Interviewer: What surface does the binder cover? The target is a nuclear transport factor 2 family protein from Bacteroidota, possibly just one domain.

Target: MKKNIFLILLVACSFYSFAQEITGTTRTSDKYSEAIREINKGYFENDFSAFNKFISDDATLSINGENFNKSQVREGFSMHHKLYNNINMPMNFIETTFYDENNNNQVWSHLWGWWKGTSKRTGETDTPNPVNVSFKWVDGKIVSASWIFDPTRLNKEIAASQK

Starting binder, an 82-residue minibinder: SDLDLYEEMLQFLQRQYDRARDDGDPEQLAQLEFSLAAFLAFFIQEYGDDYLRRFLARQRRGSSPRSEDFFRLAFRLVRRRS

Structure prediction before any mutation:
């Protein structure tokens, strides 16, 4: 019951709650899209200054449906650099949509990208891994974000590193 | 040039949607629906509604019957934009 009530509330507060056509302005060169590029670049460099600047300290961050706080996600992303060299995203699309008043004037950024890294353990670079990230903006800060990717290869690297 | 990338991303979203459905994870399904809606809106800006509908139909024909719920959702989301 509480899980279903929570889902109904999330859907009611999300883009789908309004059952409206997607009405808003989508941009790719606005300040919010540029902030996502800064966060992404920082992640590739193991530099979390942009992550720290733009993500609210109280943000709820979801990785494949599991919720984490800001410091947990930062630590997890930094741990990727202990497993891989040359973390990058050779292809990506980044946009920000400014929804209208019928959609509560919400601002969301989306990233669709292809993650790439070279295993320190094996020296191998796998086929780029698709990732989708959604970021909700309130008052110039990201208050929630959701990462979706296939964790199979990362989980294998983590397991191998613990041997 | 970008069509192969859009195809790969759509197929990725399809696989994650099917997995979330099979796992009985309603919160992840809701997130994937939102992500798909945003992806399709972005696609429409580049190629138009008619092209997207033909692209989705092609992807649907090449997919397992188990993915039918995903494609019904995708076509529903495209109709809402008209």
């Amino acid at each position: 019951m509480k899980k279903n009530i929570f889902l109904i509330l999330l859907v009611a507060c999300s883009f789908y709650s309004f059952a409206q056509e997607i009405t808003g302005t989508t941009r790719t060169s606005d300040k919010y899209s540029e902030a996502i590029r800064e966060i992404n670049k920082g992640y590739f460099e193991n530099d979390f200054s942009a992550f720290n600047k733009f993500i609210s300290d109280d943000a709820t961050l979801s990785i494949n449906g599991e919720n984490f706080n800001k410091s947990q996600v930062r630590e997890g992303f930094s741990m990727h650099h202990k497993l891989y060299n040359n973390i990058n995203m050779p292809m990506n699309f980044i946009e920000t949509t400014f929804y209208d008043e019928n959609n509560n004037n919400q601002v969301w950024s989306h990233l669709w990208g292809w993650w790439k890294g070279t295993s320190k353990r094996t020296g191998e670079t796998d086929t780029p891994n698709p990732v989708n990230v959604s970021f909700k903006w309130v008052d110039g800060k990201i208050v929630s974000a959701s990462w979706i990717f296939d964790p199979t290869r990362l989980n294998k690297e983590i397991a191998a590193s613990q041997k | 040039s970008d069509l192969d990338l859009y195809e790969e991303m759509l197929q990725f979203l399809q696989r994650q949607y099917d997995r979330a459905r099979d796992d009985g994870d309603p919160e992840q399904l809701a997130q994937l629906e939102f992500s798909l809606a945003a992806f399709l809106a972005f696609f429409i800006q580049e190629y138009g509604d008619d092209y997207l509908r033909r692209f989705l139909a092609r992807q649907r024909r090449g997919s397992s019957p188990r993915s039918e719920d995903f494609f019904r959702l995708a076509f529903r989301l495209v109709r809402r934009r008209s």

Designer: Mostly a face of strands, where the binder's first two helices lie across target residues F93, W112, W114, N132 and I148. Every structure here, and every verdict on binding, comes from computation rather than measurement. Each mutant is compared with the parent sequence, the best binder so far.

Interviewer: True or false: L to Q at position 5, F to A at 34, A to E at 37 and A to Q at 38 weaken binding.

Designer: True, it is predicted to become far weaker, with no reliable bound arrangement. The parent's L5 rests on target M91, F93 and W114, while its F34 and A38 meet target H110. Losing nonpolar surface and crowding small sites could both contribute.

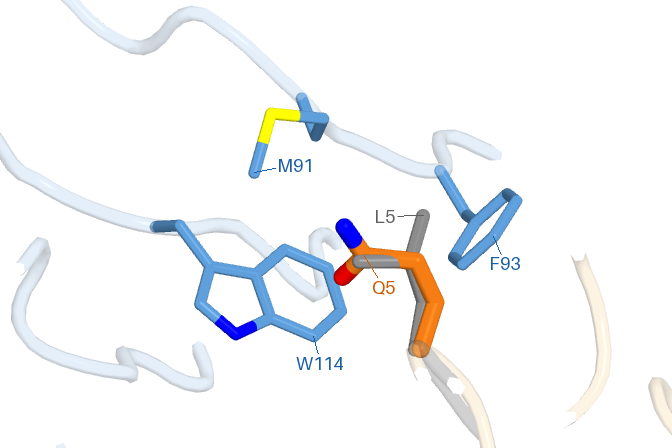
L to Q at position 5, overlaid on the parent's pose near target M91, F93 and W114, with the old side chain gray, the new orange and target residues blue. Dashes in these pictures mark polar contacts in a single prediction; the discussion ignores those that don't recur across predictions.

Interviewer: Should I worry about D to S at position 2, F to L at 12, F to M at 39 and S to G at 82?

Designer: Yes, binding is predicted to worsen greatly. Leucine at 12 keeps target I148 and F149 but loses P130, and the binder shifts. Methionine at 39 still meets target W112, and the terminal positions hardly participate. I suspect the missing ring at 12, though it isn't isolated.

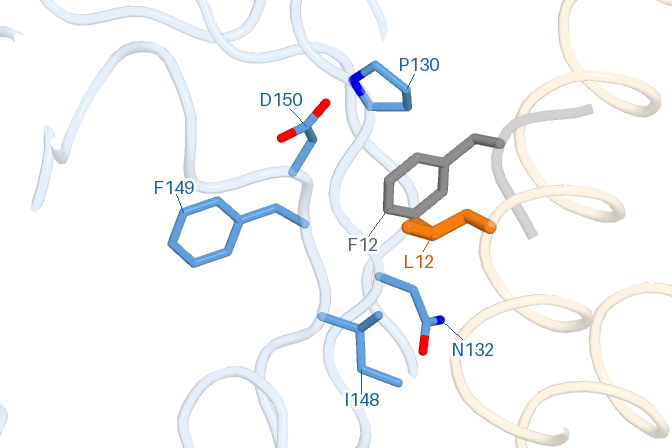
F to L at position 12, near target P130, I148 and F149.

Interviewer: Statement: Q to M at position 16 and F to L at 42 would impair recognition. True?

Designer: Not true; predicted recognition improves, and this becomes the parent sequence. Methionine offers target I148 a greasier neighbor than glutamine does. Leucine at 42 gives up target F93 but keeps E95 and W112, and binder L13 now reaches W112 too. The helices may settle better, though neither mutation earns the credit alone.

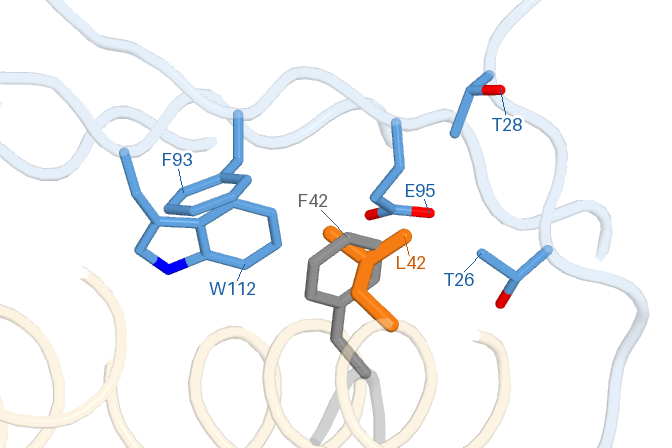
F to L at position 42, near target F93, E95 and W112.

Interviewer: Do L to A at position 5, Q to E at 31, Q to R at 45 and R to Q at 80 make a weaker binder?

Designer: No, a stronger one is predicted, and all four carry forward in the new parent sequence. Alanine at 5 retains leucine's partners. Binder E31 keeps a hydrogen bond to target S146 while losing S134, and binder R45 bonds to target T28 instead of the T26 backbone. Binder Q80 engages target E21 and the I22 backbone, and its neighbor R81 bonds to target T26. That added polar anchoring may help.

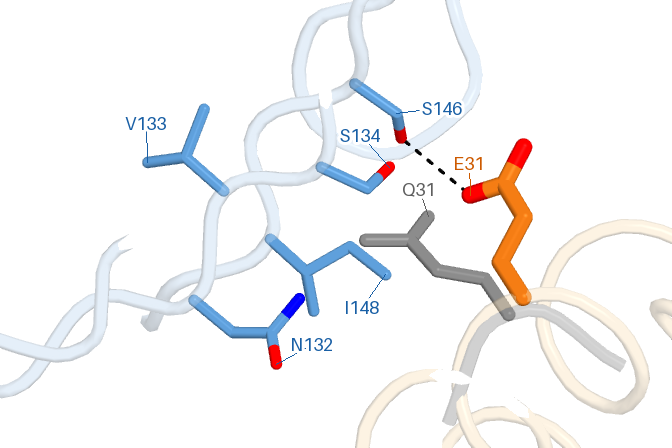
Q to E at position 31, near target S134, S146 and I148.

Interviewer: Might L to M at position 13, E to T at 27, E to R at 31 and A to L at 38 wreck binding?

Designer: Yes, modelled binding falls sharply, and no dependable placement emerges. The parent's A38 sits against target E95 and W112, where leucine may not fit. Arginine also reverses the charge facing target S146. Position 13 borders target N132, while 27 has no lasting partner.

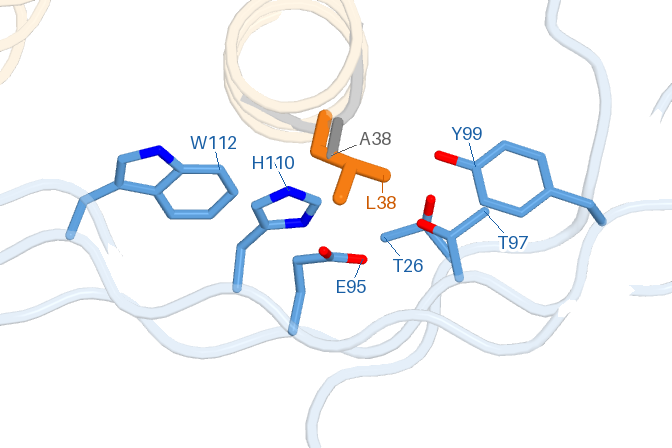
A to L at position 38, overlaid on the parent's pose near target E95, H110 and W112.

Interviewer: Would F to L at position 12 and S to G at 35 impair recognition?

Designer: Yes, severely, by prediction. Binder F12 spans target P130, V131, N132 and F149, whereas leucine meets only I148 as the binder moves. Glycine removes the hydroxyl that bonds to target W112 and N132, and it tends to loosen helices. Either loss could matter.

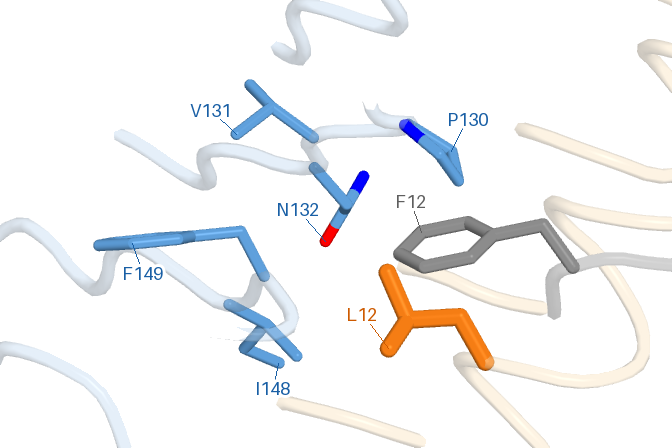
F to L at position 12, near target P130, V131, N132 and F149.

Interviewer: True or false: Y to M at position 6 and M to Q at 16 weaken binding.

Designer: False; predicted binding barely shifts, so the parent stays. Methionine covers target F93 as tyrosine does. Glutamine at 16 keeps target I148 but loses F149, which suggests methionine isn't essential there.

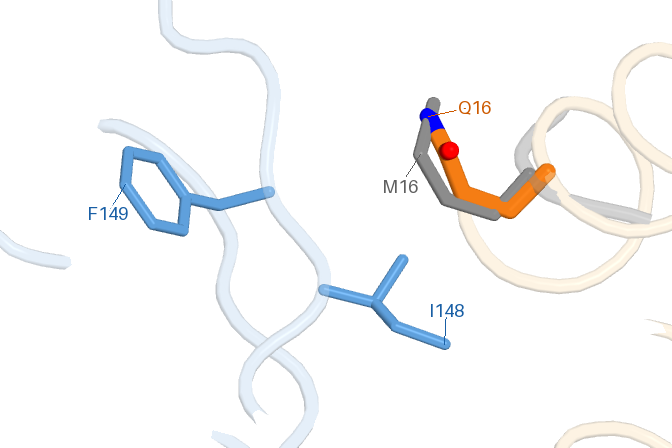
M to Q at position 16, near target I148 and F149.

Interviewer: I'm worried about M to Y at position 9 and Q to M at 28. Should I be?

Designer: Yes, binding is expected to be much worse. Binder M9 lies along target W112, G113 and W114. Tyrosine keeps W112 but reaches toward P130 and I148, bonding to the latter's backbone. Position 28 moves from target I148 to N64 and G65. The rigid ring may be displacing the first helix, which loses target F93.

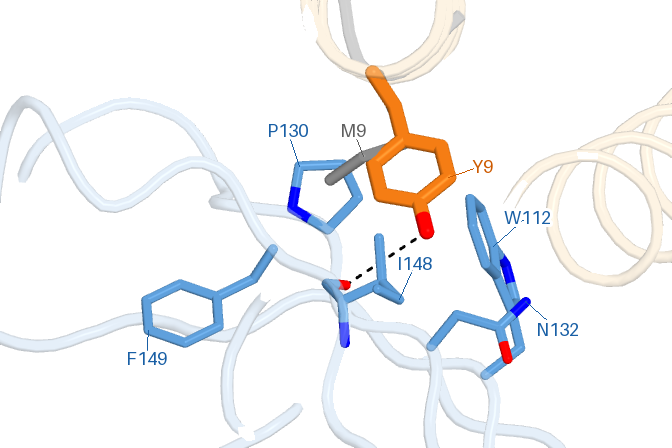
M to Y at position 9, with the parent overlaid on the new pose near target W112, P130 and I148.

Interviewer: Statement: F to L at position 12, E to M at 31, A to Q at 41 and L to F at 42 would impair recognition. True?

Designer: True, predicted recognition suffers heavily, and the binder slides. Leucine at 12 loses target V131 and N132, and methionine at 31 cannot retain the hydrogen bond to target S146. Phenylalanine at 42 trades target T26, E95 and W112 for F93, while glutamine at 41 finds no partner. Leucine at 12 keeps accompanying large losses, though never alone.

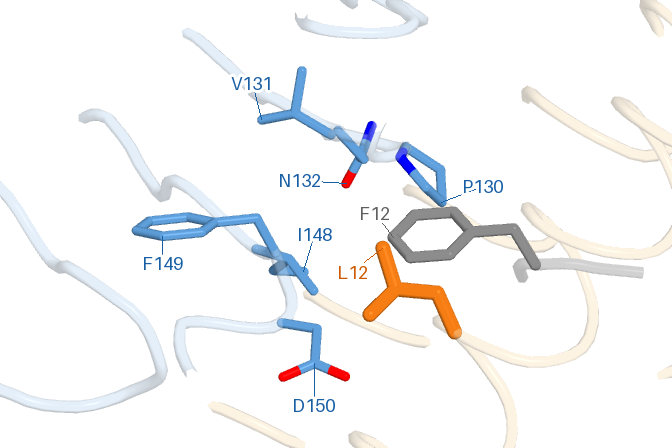
F to L at position 12, near target V131, N132, I148 and F149.

Interviewer: Do R to H at position 19 and E to N at 33 weaken the binder's grip?

Designer: No, the computed grip is about the same, and the parent stays. Histidine loses arginine's hydrogen bonds to target N64 and the F149 backbone, and asparagine only grazes target I22. These edge contacts seem dispensable, perhaps because water readily replaces them.

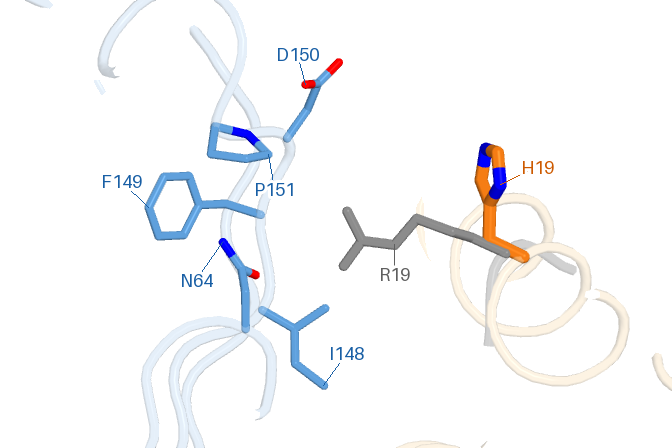
R to H at position 19, near target N64 and F149.

Interviewer: Should D to E at position 2 and Q to L at 28 concern me?

Designer: No, they seem to leave predicted binding alone, and neither is kept. The longer glutamate reaches target F93, and leucine leans on target I148 just as glutamine does. Binder R19 loses its hydrogen bonds here too, with little apparent cost.

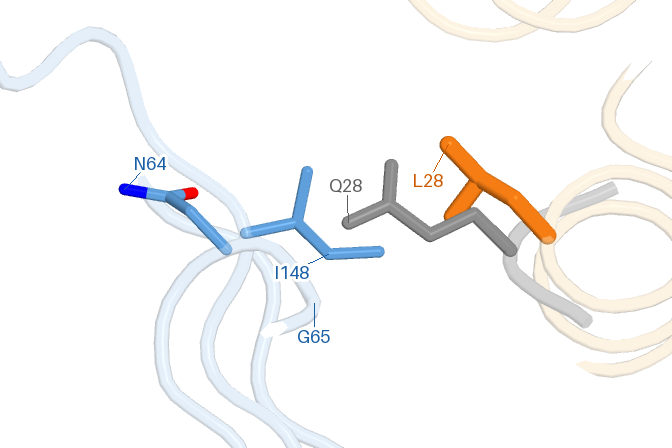
Q to L at position 28, near target N64, G65 and I148.

Interviewer: Would Y to M at position 6 and R to V at 81 impair recognition?

Designer: No, modelled recognition stays steady, and the parent is retained. Methionine again serves against target F93. Valine forfeits the hydrogen bond to target T26, so that link from the binder's last helix looks optional.

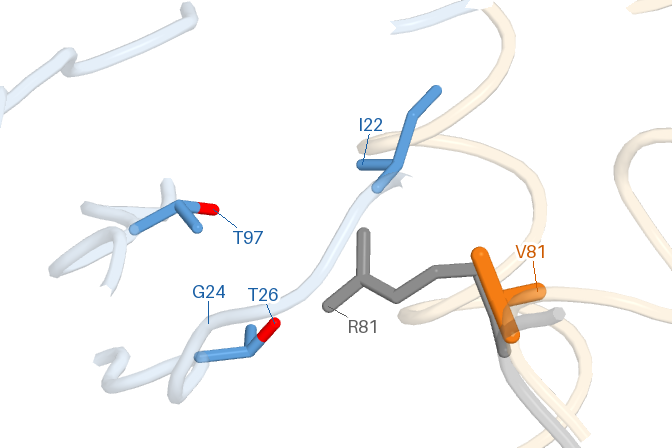
R to V at position 81, near target I22 and T26.

Interviewer: True or false: E to P at position 8, R to V at 15, E to D at 31 and L to Y at 32 weaken binding.

Designer: True, it is predicted to be far weaker, with no trustworthy complex. Proline could disrupt the first helix where it meets target W114. Aspartate may fall short of target S146, and tyrosine may crowd target I148, where leucine sits. The parent's R15 only brushes target P130.

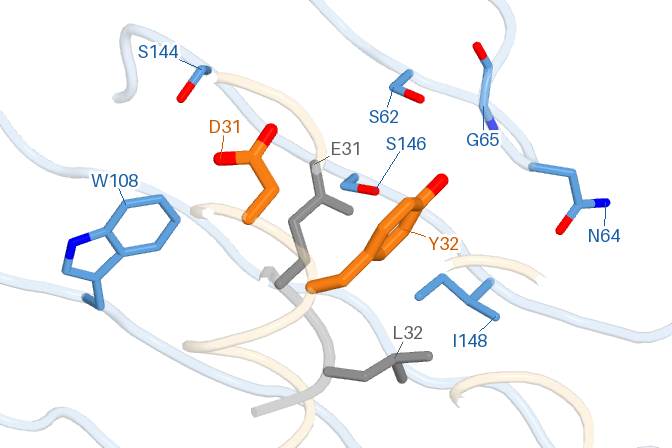
L to Y at position 32 and E to D at 31, near target S146 and I148.

Interviewer: Could L to I at position 13 and A to S at 37 ruin binding?

Designer: No, predicted binding hardly changes, so the parent stands. Isoleucine touches target N132 more lightly than leucine, and serine keeps alanine's contact with target I22. Both are close in size to what they replace, which may explain the tolerance.

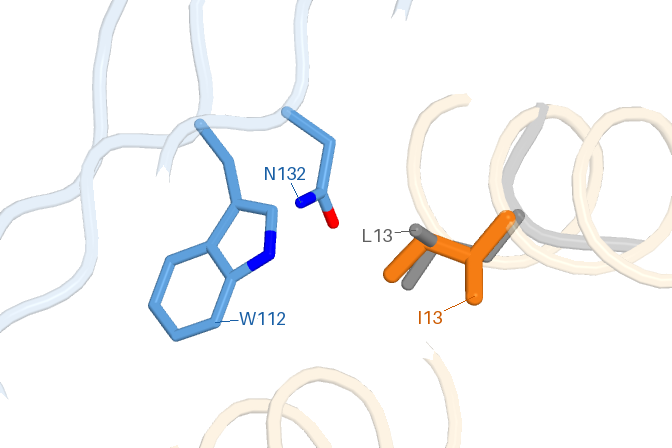
L to I at position 13, near target W112 and N132.

Interviewer: Statement: E to L at position 27, F to L at 34, F to H at 39 and R to T at 81 would impair recognition. True?

Designer: True, predicted recognition deteriorates badly, leaving the placement uncertain. The parent's F34 covers target I22 and Y99, and its F39 meets target F93 and W112. Shrinking one ring and making the other polar plausibly undermines that packing. Position 27 has no regular partner, and 81 has already tolerated valine.

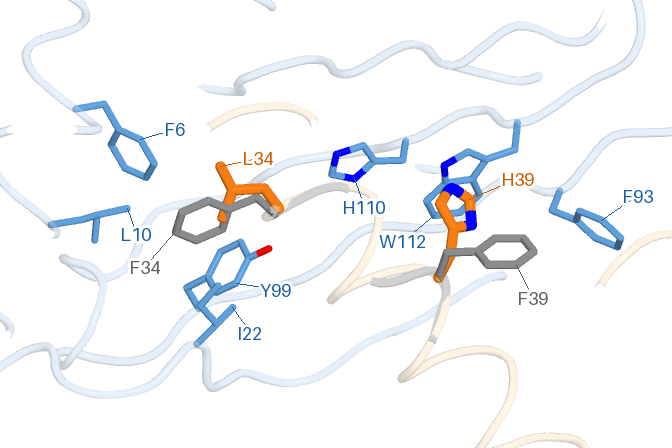
F to L at position 34 and F to H at 39, overlaid on the parent's pose near target I22, F93, Y99 and W112.

Interviewer: Do F to M at position 12, L to V at 13, E to D at 33 and R to I at 45 make a weaker binder?

Designer: Yes, a much weaker one is predicted, sitting in a shifted position. Methionine at 12 keeps only target P130, and valine at 13 exchanges target N132 for W112. Aspartate skims target I22, and isoleucine loses the hydrogen bond to target T28. A flexible chain seems no better than leucine at replacing the ring at 12, though the other mutations cloud that inference.

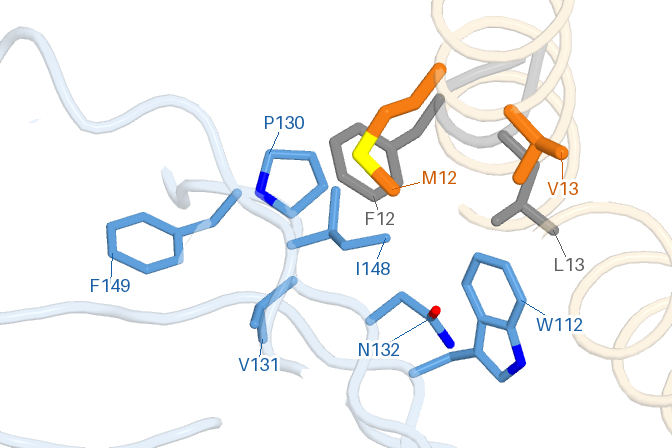
F to M at position 12 and L to V at 13, near target W112, P130 and N132.

Interviewer: Which design comes out best overall?

Designer: The parent sequence carrying A5, M16, E31, L42, R45 and Q80. It is predicted to bind better than the start, with a confidently modelled interface.

Final binder: SDLDAYEEMLQFLQRMYDRARDDGDPEQLAELEFSLAAFLALFIREYGDDYLRRFLARQRRGSSPRSEDFFRLAFRLVRQRS

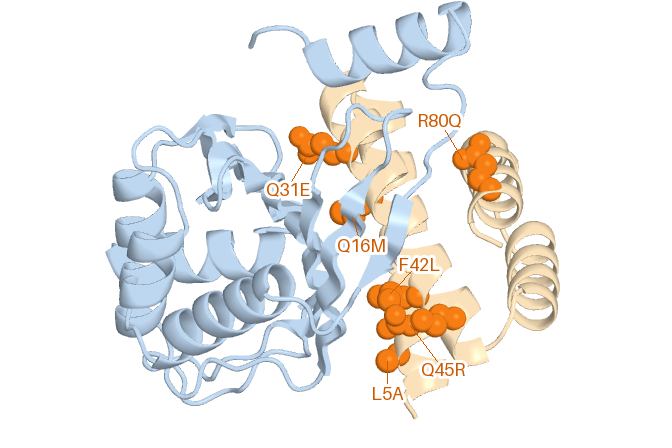
The final complex, with the target pale blue, the binder pale orange and side chains that differ from the start as orange spheres.

Interviewer: What does this target want from a binder?

Designer: The predictions favor nonpolar side chains fitted closely to its strands, although grouped mutations make each assignment an inference. On the first helix, they favor phenylalanine at 12 against target P130 through N132, and flexible methionine at 9 along target W112 through W114. On the second, they favor phenylalanines at 34 and 39, leucines at 32 and 42, and a small alanine at 38 beside target W112. Serine at 35 and glutamate at 31 supply hydrogen bonds to target N132 and S146.

Binder positions 2, 6, 16, 19, 28, 33 and 81 look more forgiving, and 13 and 37 accept similar-sized replacements. The predictions argue against removing the rings at 12, 34 or 39, adding bulk at 9, 32 or 38, and putting proline or glycine into the contacting helices.